User: The target is RNA 2',3'-cyclic phosphodiesterase from Candidatus Aerophobetes.

Target sequence: MRIFIAVELPESVRERLGQLQGKLKGTENRIRWVDPSLIHLTMKFLGEVEEKNLEKVIQIARNAAGRFSVFKMKIGRMGVFPSFSSPRVIWVGIEEGKDKLETLAAELEEKLGQEGFSRSSRKWTSHLTLARVKVLKAREGLKALLLQYCKEVEGIEVKVESLSVIKSELTPQGAIYSILERIPLQNVNRN

Starting minibinder: MLRFKELSAEAIWYRGHIDDHYANLQIGGDRAQLKEIRDAERKLIKVLRAHGELSEEVSAEVY

Model: All structures and outcomes here are computed predictions, untested by experiment.

User: What happens when the first trial changes the binder with F4→L, I12→W, R15→V and R38→K?

Model: It ranks worse, so the start remains the template, the design each trial builds on. Originally, loop residue F4 rests on target P172, and I12 in helix 1 covers target L170, T171 and P172. Binder R15 and R38 sit near target arginines. The variant cannot be placed reliably, and no single swap can be blamed.

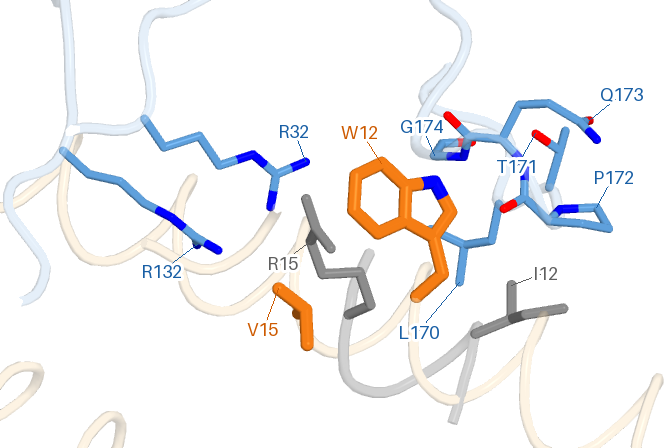
I12→W and R15→V overlaid on the earlier pose near target R32, R132 and L170 to G174, with old side chains gray, new ones orange and target residues blue. Here and below, any dashes link polar atoms that lie close in one sampled model; the text counts only contacts that most of the models share.

User: How about D19→W with Q26→D?

Model: The pair ranks worse and leaves the binding position uncertain. In the template, D19 in helix 1 forms salt bridges with target R32 and R132, while loop residue Q26 lies against target R122 and W124. Losing either the charge pairing or the packing could be responsible.

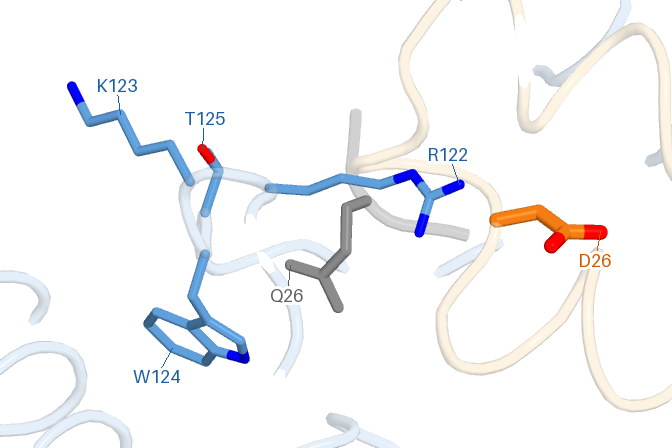
Q26→D overlaid on the earlier pose beside target R122 to T125.

User: What does I12→R do?

Model: This swap ranks worse. Isoleucine offers target L170, T171 and P172 a compact, nonpolar surface, which a long, charged side chain may not supply in this setting. No dependable pose shows where the arginine goes.

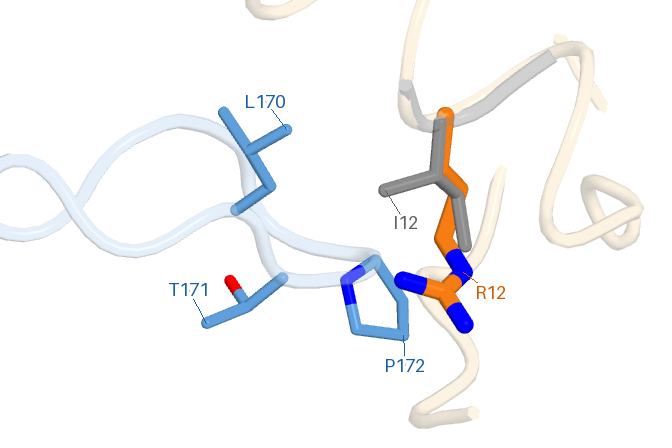
I12→R overlaid on the earlier pose beside target L170, T171 and P172.

User: And Y22→Q?

Model: It ranks worse, with no clear docking arrangement. The tyrosine, in helix 1, hydrogen-bonds to target R88 and leans on target V89 and R132. Glutamine can hydrogen-bond too, but probably lacks the reach and broad surface of the ring.

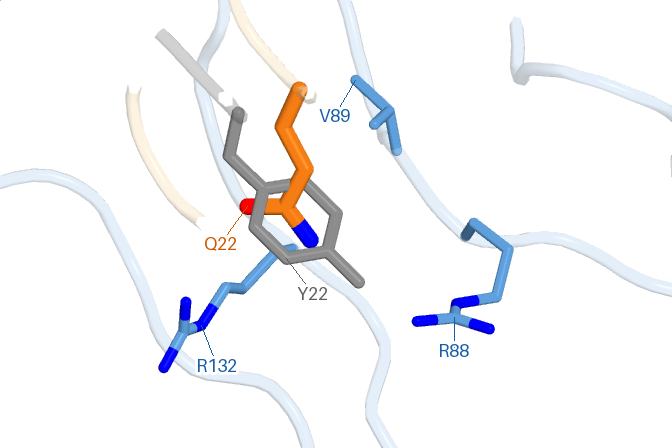
Y22→Q overlaid on the earlier pose near target R88, V89 and R132.

User: What comes of K5→R with L25→K?

Model: Together they rank worse. Both are loop positions: K5 only grazes target P172 and Q173, whereas L25 nestles against target F81 and V89 and bonds through its backbone to target H127. Charge in that hydrophobic patch is a plausible cost, though the swaps are not separated and the new pose is uncertain.

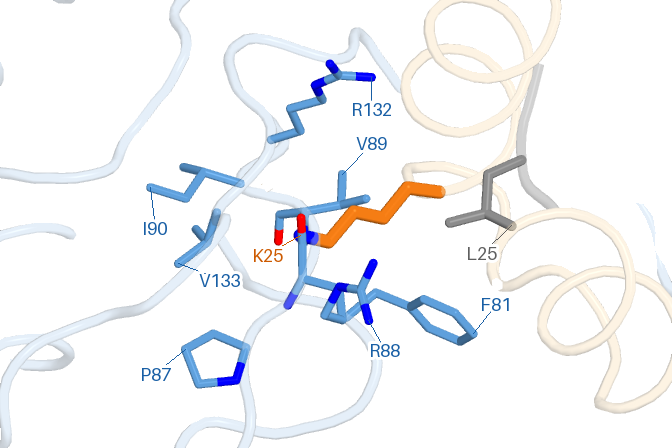
L25→K overlaid on the earlier pose near target F81, R88 and V89.

User: Does Y63→E matter?

Model: The ranking is about the same, and the template stays. The binder's terminal tyrosine only brushes target K134, and glutamate finds no lasting partner, so little seems lost or gained.

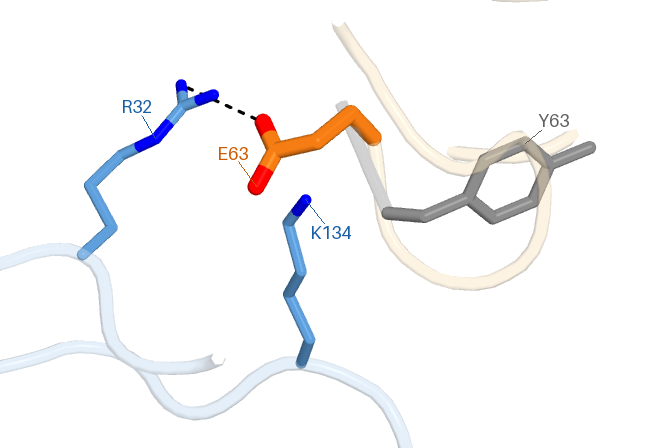
Y63→E near target R32 and K134.

User: What about Q33→S?

Model: That trial ranks worse. Q33 in helix 2 lies against target R122, and serine may be too short to do so, although its contacts cannot be assigned with confidence.

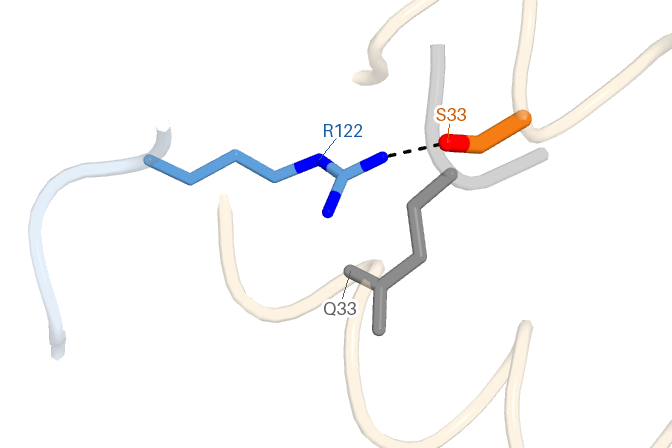
Q33→S beside target R122.

User: Suppose F4→W, L25→Y, Q33→Y and A60→Q go in together?

Model: The variant ranks worse and has no trustworthy pose. In the template, F4 meets target P172, L25 meets target F81 and V89, Q33 meets target R122, and A60 in helix 3 skims target K134. Every replacement is larger, so crowding is possible, but its location is unknown.

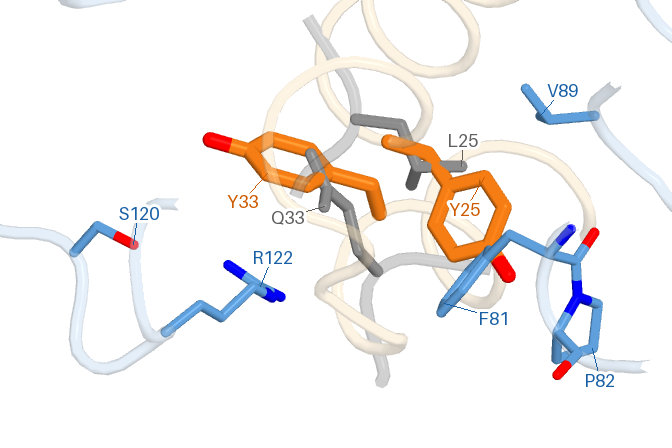
L25→Y and Q33→Y overlaid on the earlier pose near target F81, V89 and R122.

User: How do R15→V and L34→E fare?

Model: They rank worse, without a reliable placement. Removing binder R15 should ease repulsion from target R32 and R132. However, L34 in helix 2 sits against target F81, P82 and R88, and a carboxylate on that partly nonpolar surface may cost more than any such relief.

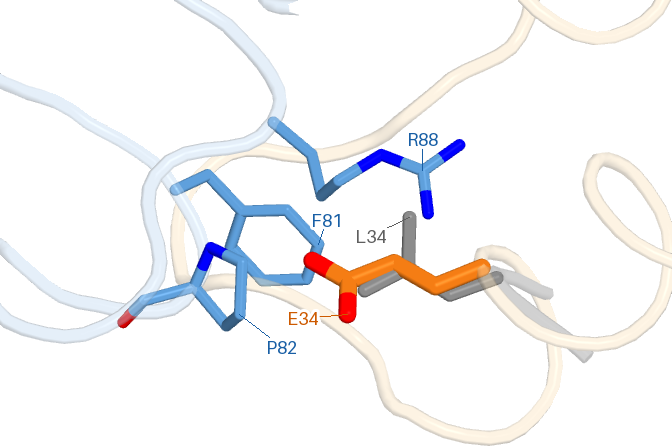
L34→E overlaid on the earlier pose beside target F81, P82 and R88.

User: And G16→L?

Model: Leucine ranks worse. The glycine in helix 1 makes only glancing contact with target R2 and L170. There may be too little room for a bulky side chain, but the variant's pose is too uncertain to confirm that.

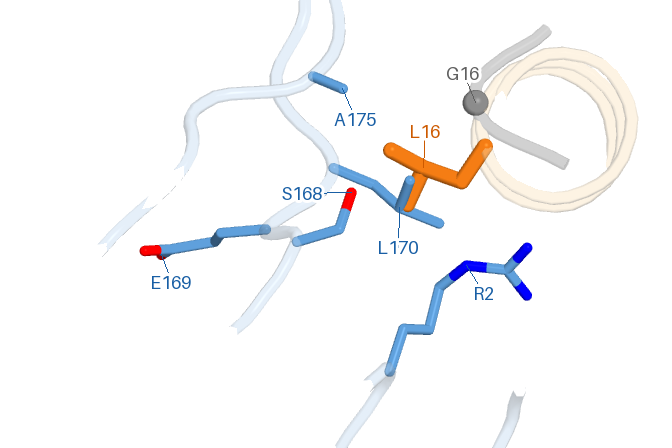
G16→L overlaid on the earlier pose near target R2, S168 and L170.

User: What happens with I12→R and H21→V?

Model: This pair ranks far better and becomes the template. Where I12 covered target L170 to P172, R12 rests on target P172 and hydrogen-bonds to its backbone. Further along helix 1, H21 lay against target F45, while V21 just grazes target R2.

Elsewhere, binder A9, W13 and R15 gain packing against target P172, T171 and R32, respectively. Binder D20 leaves target F45, and target R122 loses its salt bridge with binder D30 and its packing with binder Q33.

Since I12→R alone ranks worse, H21→V makes the difference in that background, perhaps by letting the helix settle differently. Whether valine would help without the arginine is unknown.

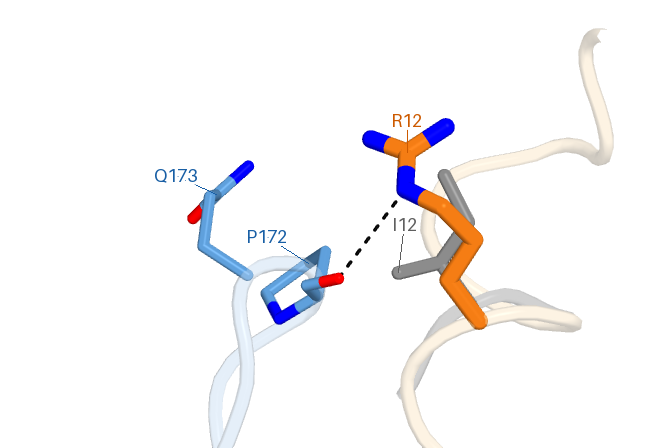
I12→R beside target P172 and Q173, with the old binder overlaid on the new pose.

User: What do Y22→F and G28→N do to that template?

Model: They rank far worse and are dropped. Binder Y22 hydrogen-bonds to target R88 and lies against target R88, V89 and R132, while the backbone of loop residue G28 bonds to target R122. In the variant the pose shifts, neither new residue keeps a stable contact, and binder G29 and D30 lose hydrogen bonds to target R122 and S121, respectively. The missing hydroxyl, the loss of glycine's flexibility, or both could be responsible.

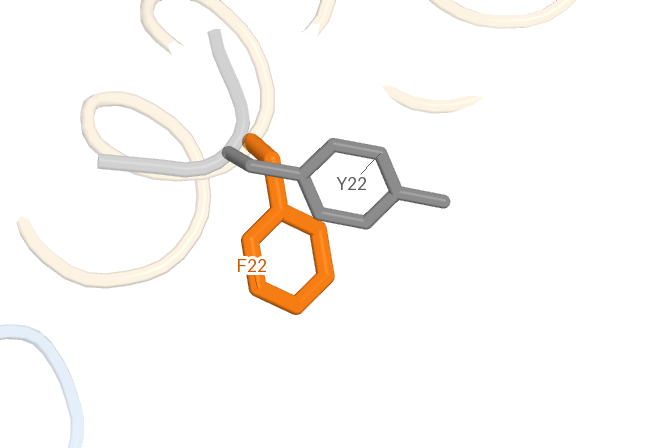
Y22→F with the old binder overlaid on the new pose and no target residue near enough to draw.

User: How does Y63→L compare?

Model: It ranks about level and is not kept. Tyrosine lightly touches target R132 to V135, while leucine makes a backbone hydrogen bond to target R132, with no evident benefit.

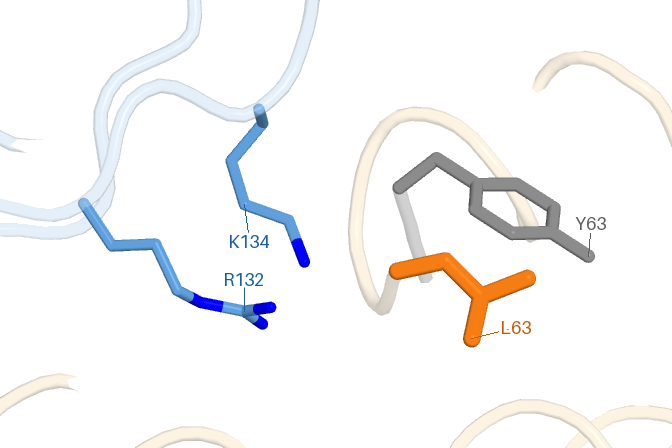
Y63→L near target R132 and K134.

User: What about G16→A?

Model: Alanine ranks better and joins the template. Glycine hardly reaches target L170, whereas alanine fits against target G174. A methyl group may fill a gap too small for leucine, although leucine was tried on an earlier template. Alanine also generally favors a helix more than glycine does.

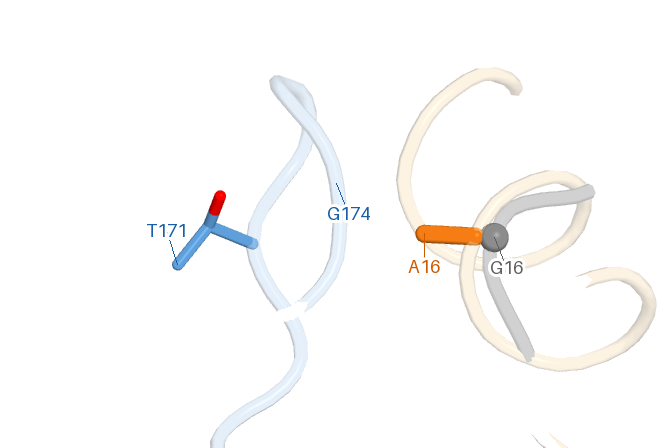
G16→A beside target T171 and G174.

User: And R15→F, Y22→Q, Q26→L and D30→Q together?

Model: The result ranks far worse, with no dependable pose, so the template stands. There, R15 lies against target R32 despite their like charges, Y22 engages target R88, V89 and R132, Q26 rests on target W124, and loop residue D30 hydrogen-bonds to target S120 and S121. Y22→Q is a suspect because it ranks worse alone, but the other swaps may contribute.

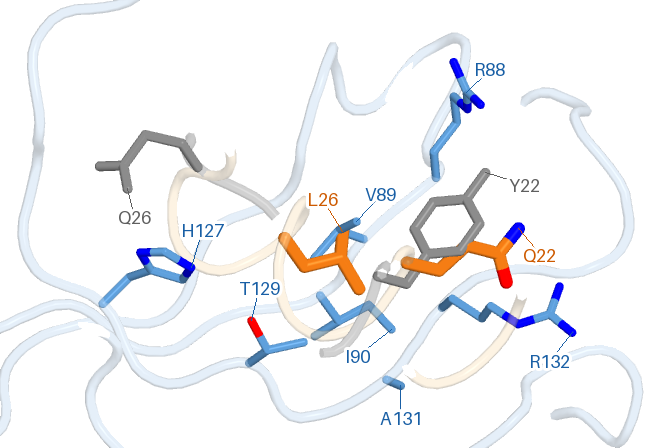
Q26→L and Y22→Q overlaid on the earlier pose near target R88, V89, H127 and R132.

User: What does Y63→L do with A16 in place?

Model: The ranking is essentially unchanged, and tyrosine stays. Both residues bond to target R132 through their backbone, an interaction that needs no particular side chain.

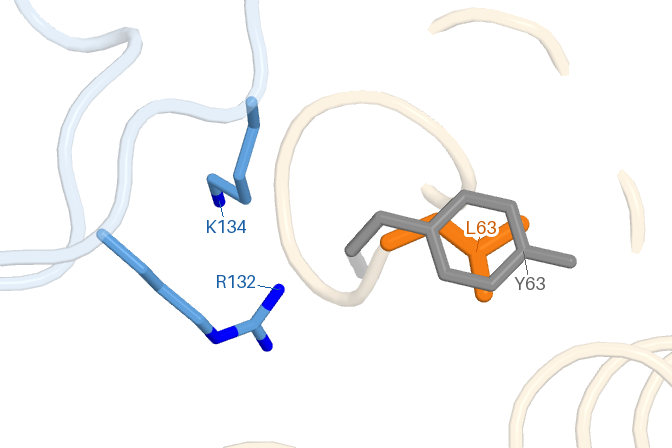
Y63→L beside target R132 and K134.

User: How about R15→V, S59→L, E61→Q and Y63→L?

Model: This set ranks better, and all of it enters the template. Binder R15 pressed a positive charge against target R32, while V15 only skims target R32 and R132. In helix 3, position 59 has no consistent contact before or after, and position 61 keeps its backbone hydrogen bond to target K134. Position 63 trades its bond to target R132 for a backbone-to-backbone bond with target V135. Binder R12 gains hydrogen bonding to the backbone of target P172, as does binder D20 to target Y177.

Reduced repulsion is a plausible reason, but R15→V is never tried alone and also appears in combinations that rank worse, so the credit belongs to the group.

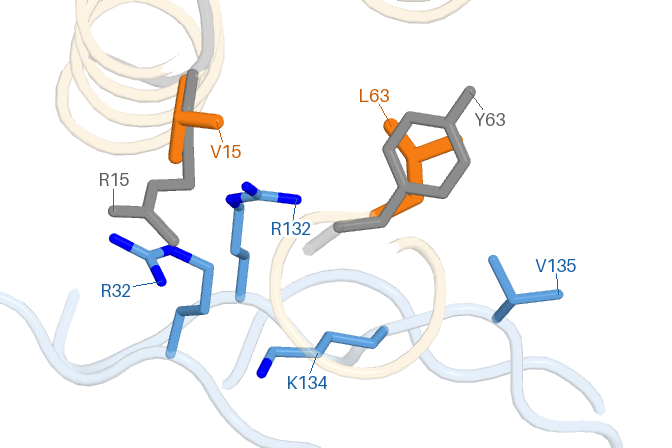
Y63→L and R15→V near target R32, R132, K134 and V135.

User: What comes of H17→N, A23→E, N24→H and A60→E?

Model: They rank about the same and are not carried forward. In helix 1, N17 keeps histidine's packing against target L170 but loses its hydrogen bond to target R2. Binder E23 retains the backbone bond to target T129, reaches target V34 and hydrogen-bonds to target Y177, which binder D20 releases. Binder H24 preserves asparagine's contacts with target F4, H40, T42 and F45 and adds packing against that H40.

Binder A60 only brushed target R30 and K134, while E60 rests on target L136, and the backbone of binder G29 gains a bond to target R122. Gains and losses may cancel, since the added contacts bring no better ranking.

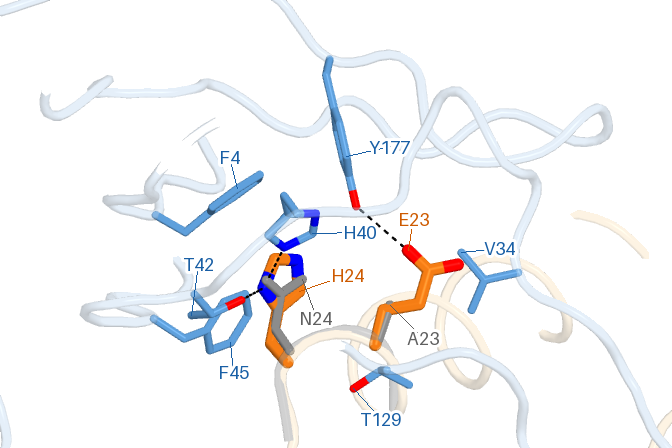
N24→H and A23→E among target F4, V34, H40, T42, F45, T129 and Y177.

User: Which design is best overall?

Model: The one carrying I12→R, R15→V, G16→A, H21→V, S59→L, E61→Q and Y63→L. It ranks far better than the start, and its interface is confidently predicted.

Final sequence: MLRFKELSAEARWYVAHIDDVYANLQIGGDRAQLKEIRDAERKLIKVLRAHGELSEEVLAQVL

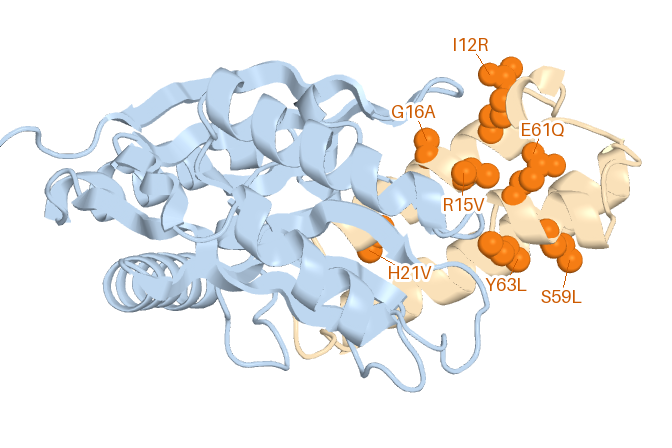
The whole final complex, with the target pale blue, the binder pale orange and side chains that differ from the start as orange spheres.

User: What does this target want from a binder?

Model: The predictions favor an interface carried by helix 1 and the following loop. Binder A9, R12, W13, A16 and H17 cover the target stretch from L170 to G174. Position 16 suits a small side chain, and arginine at 12 is favored when paired with valine at 21.

Acidic side chains complement the target's arginines: binder D19 pairs with target R32 and R132, and binder D20 and E36 with target R2. A neutral residue at binder position 15 may avoid repulsion. Tyrosine is favored at 22, against target R88, V89 and R132, while position 24 accommodates asparagine or histidine, hydrogen-bonding to target H40 and T42.

In the binder's loop, hydrophobic L25 and I27 cover target F81, W91 and H127, while Q26, G28 and D30 hydrogen-bond along target S120 to K123. The binder's tail attaches through its backbone, and position 63 tolerates varied side chains.

The predictions argue against bulk at binder position 16, replacing Y22 and shortening Q33. Less certainly, because those swaps come in groups, they also discourage removing the acids at 19 and 30, replacing G28, or putting charge at 25 or 34.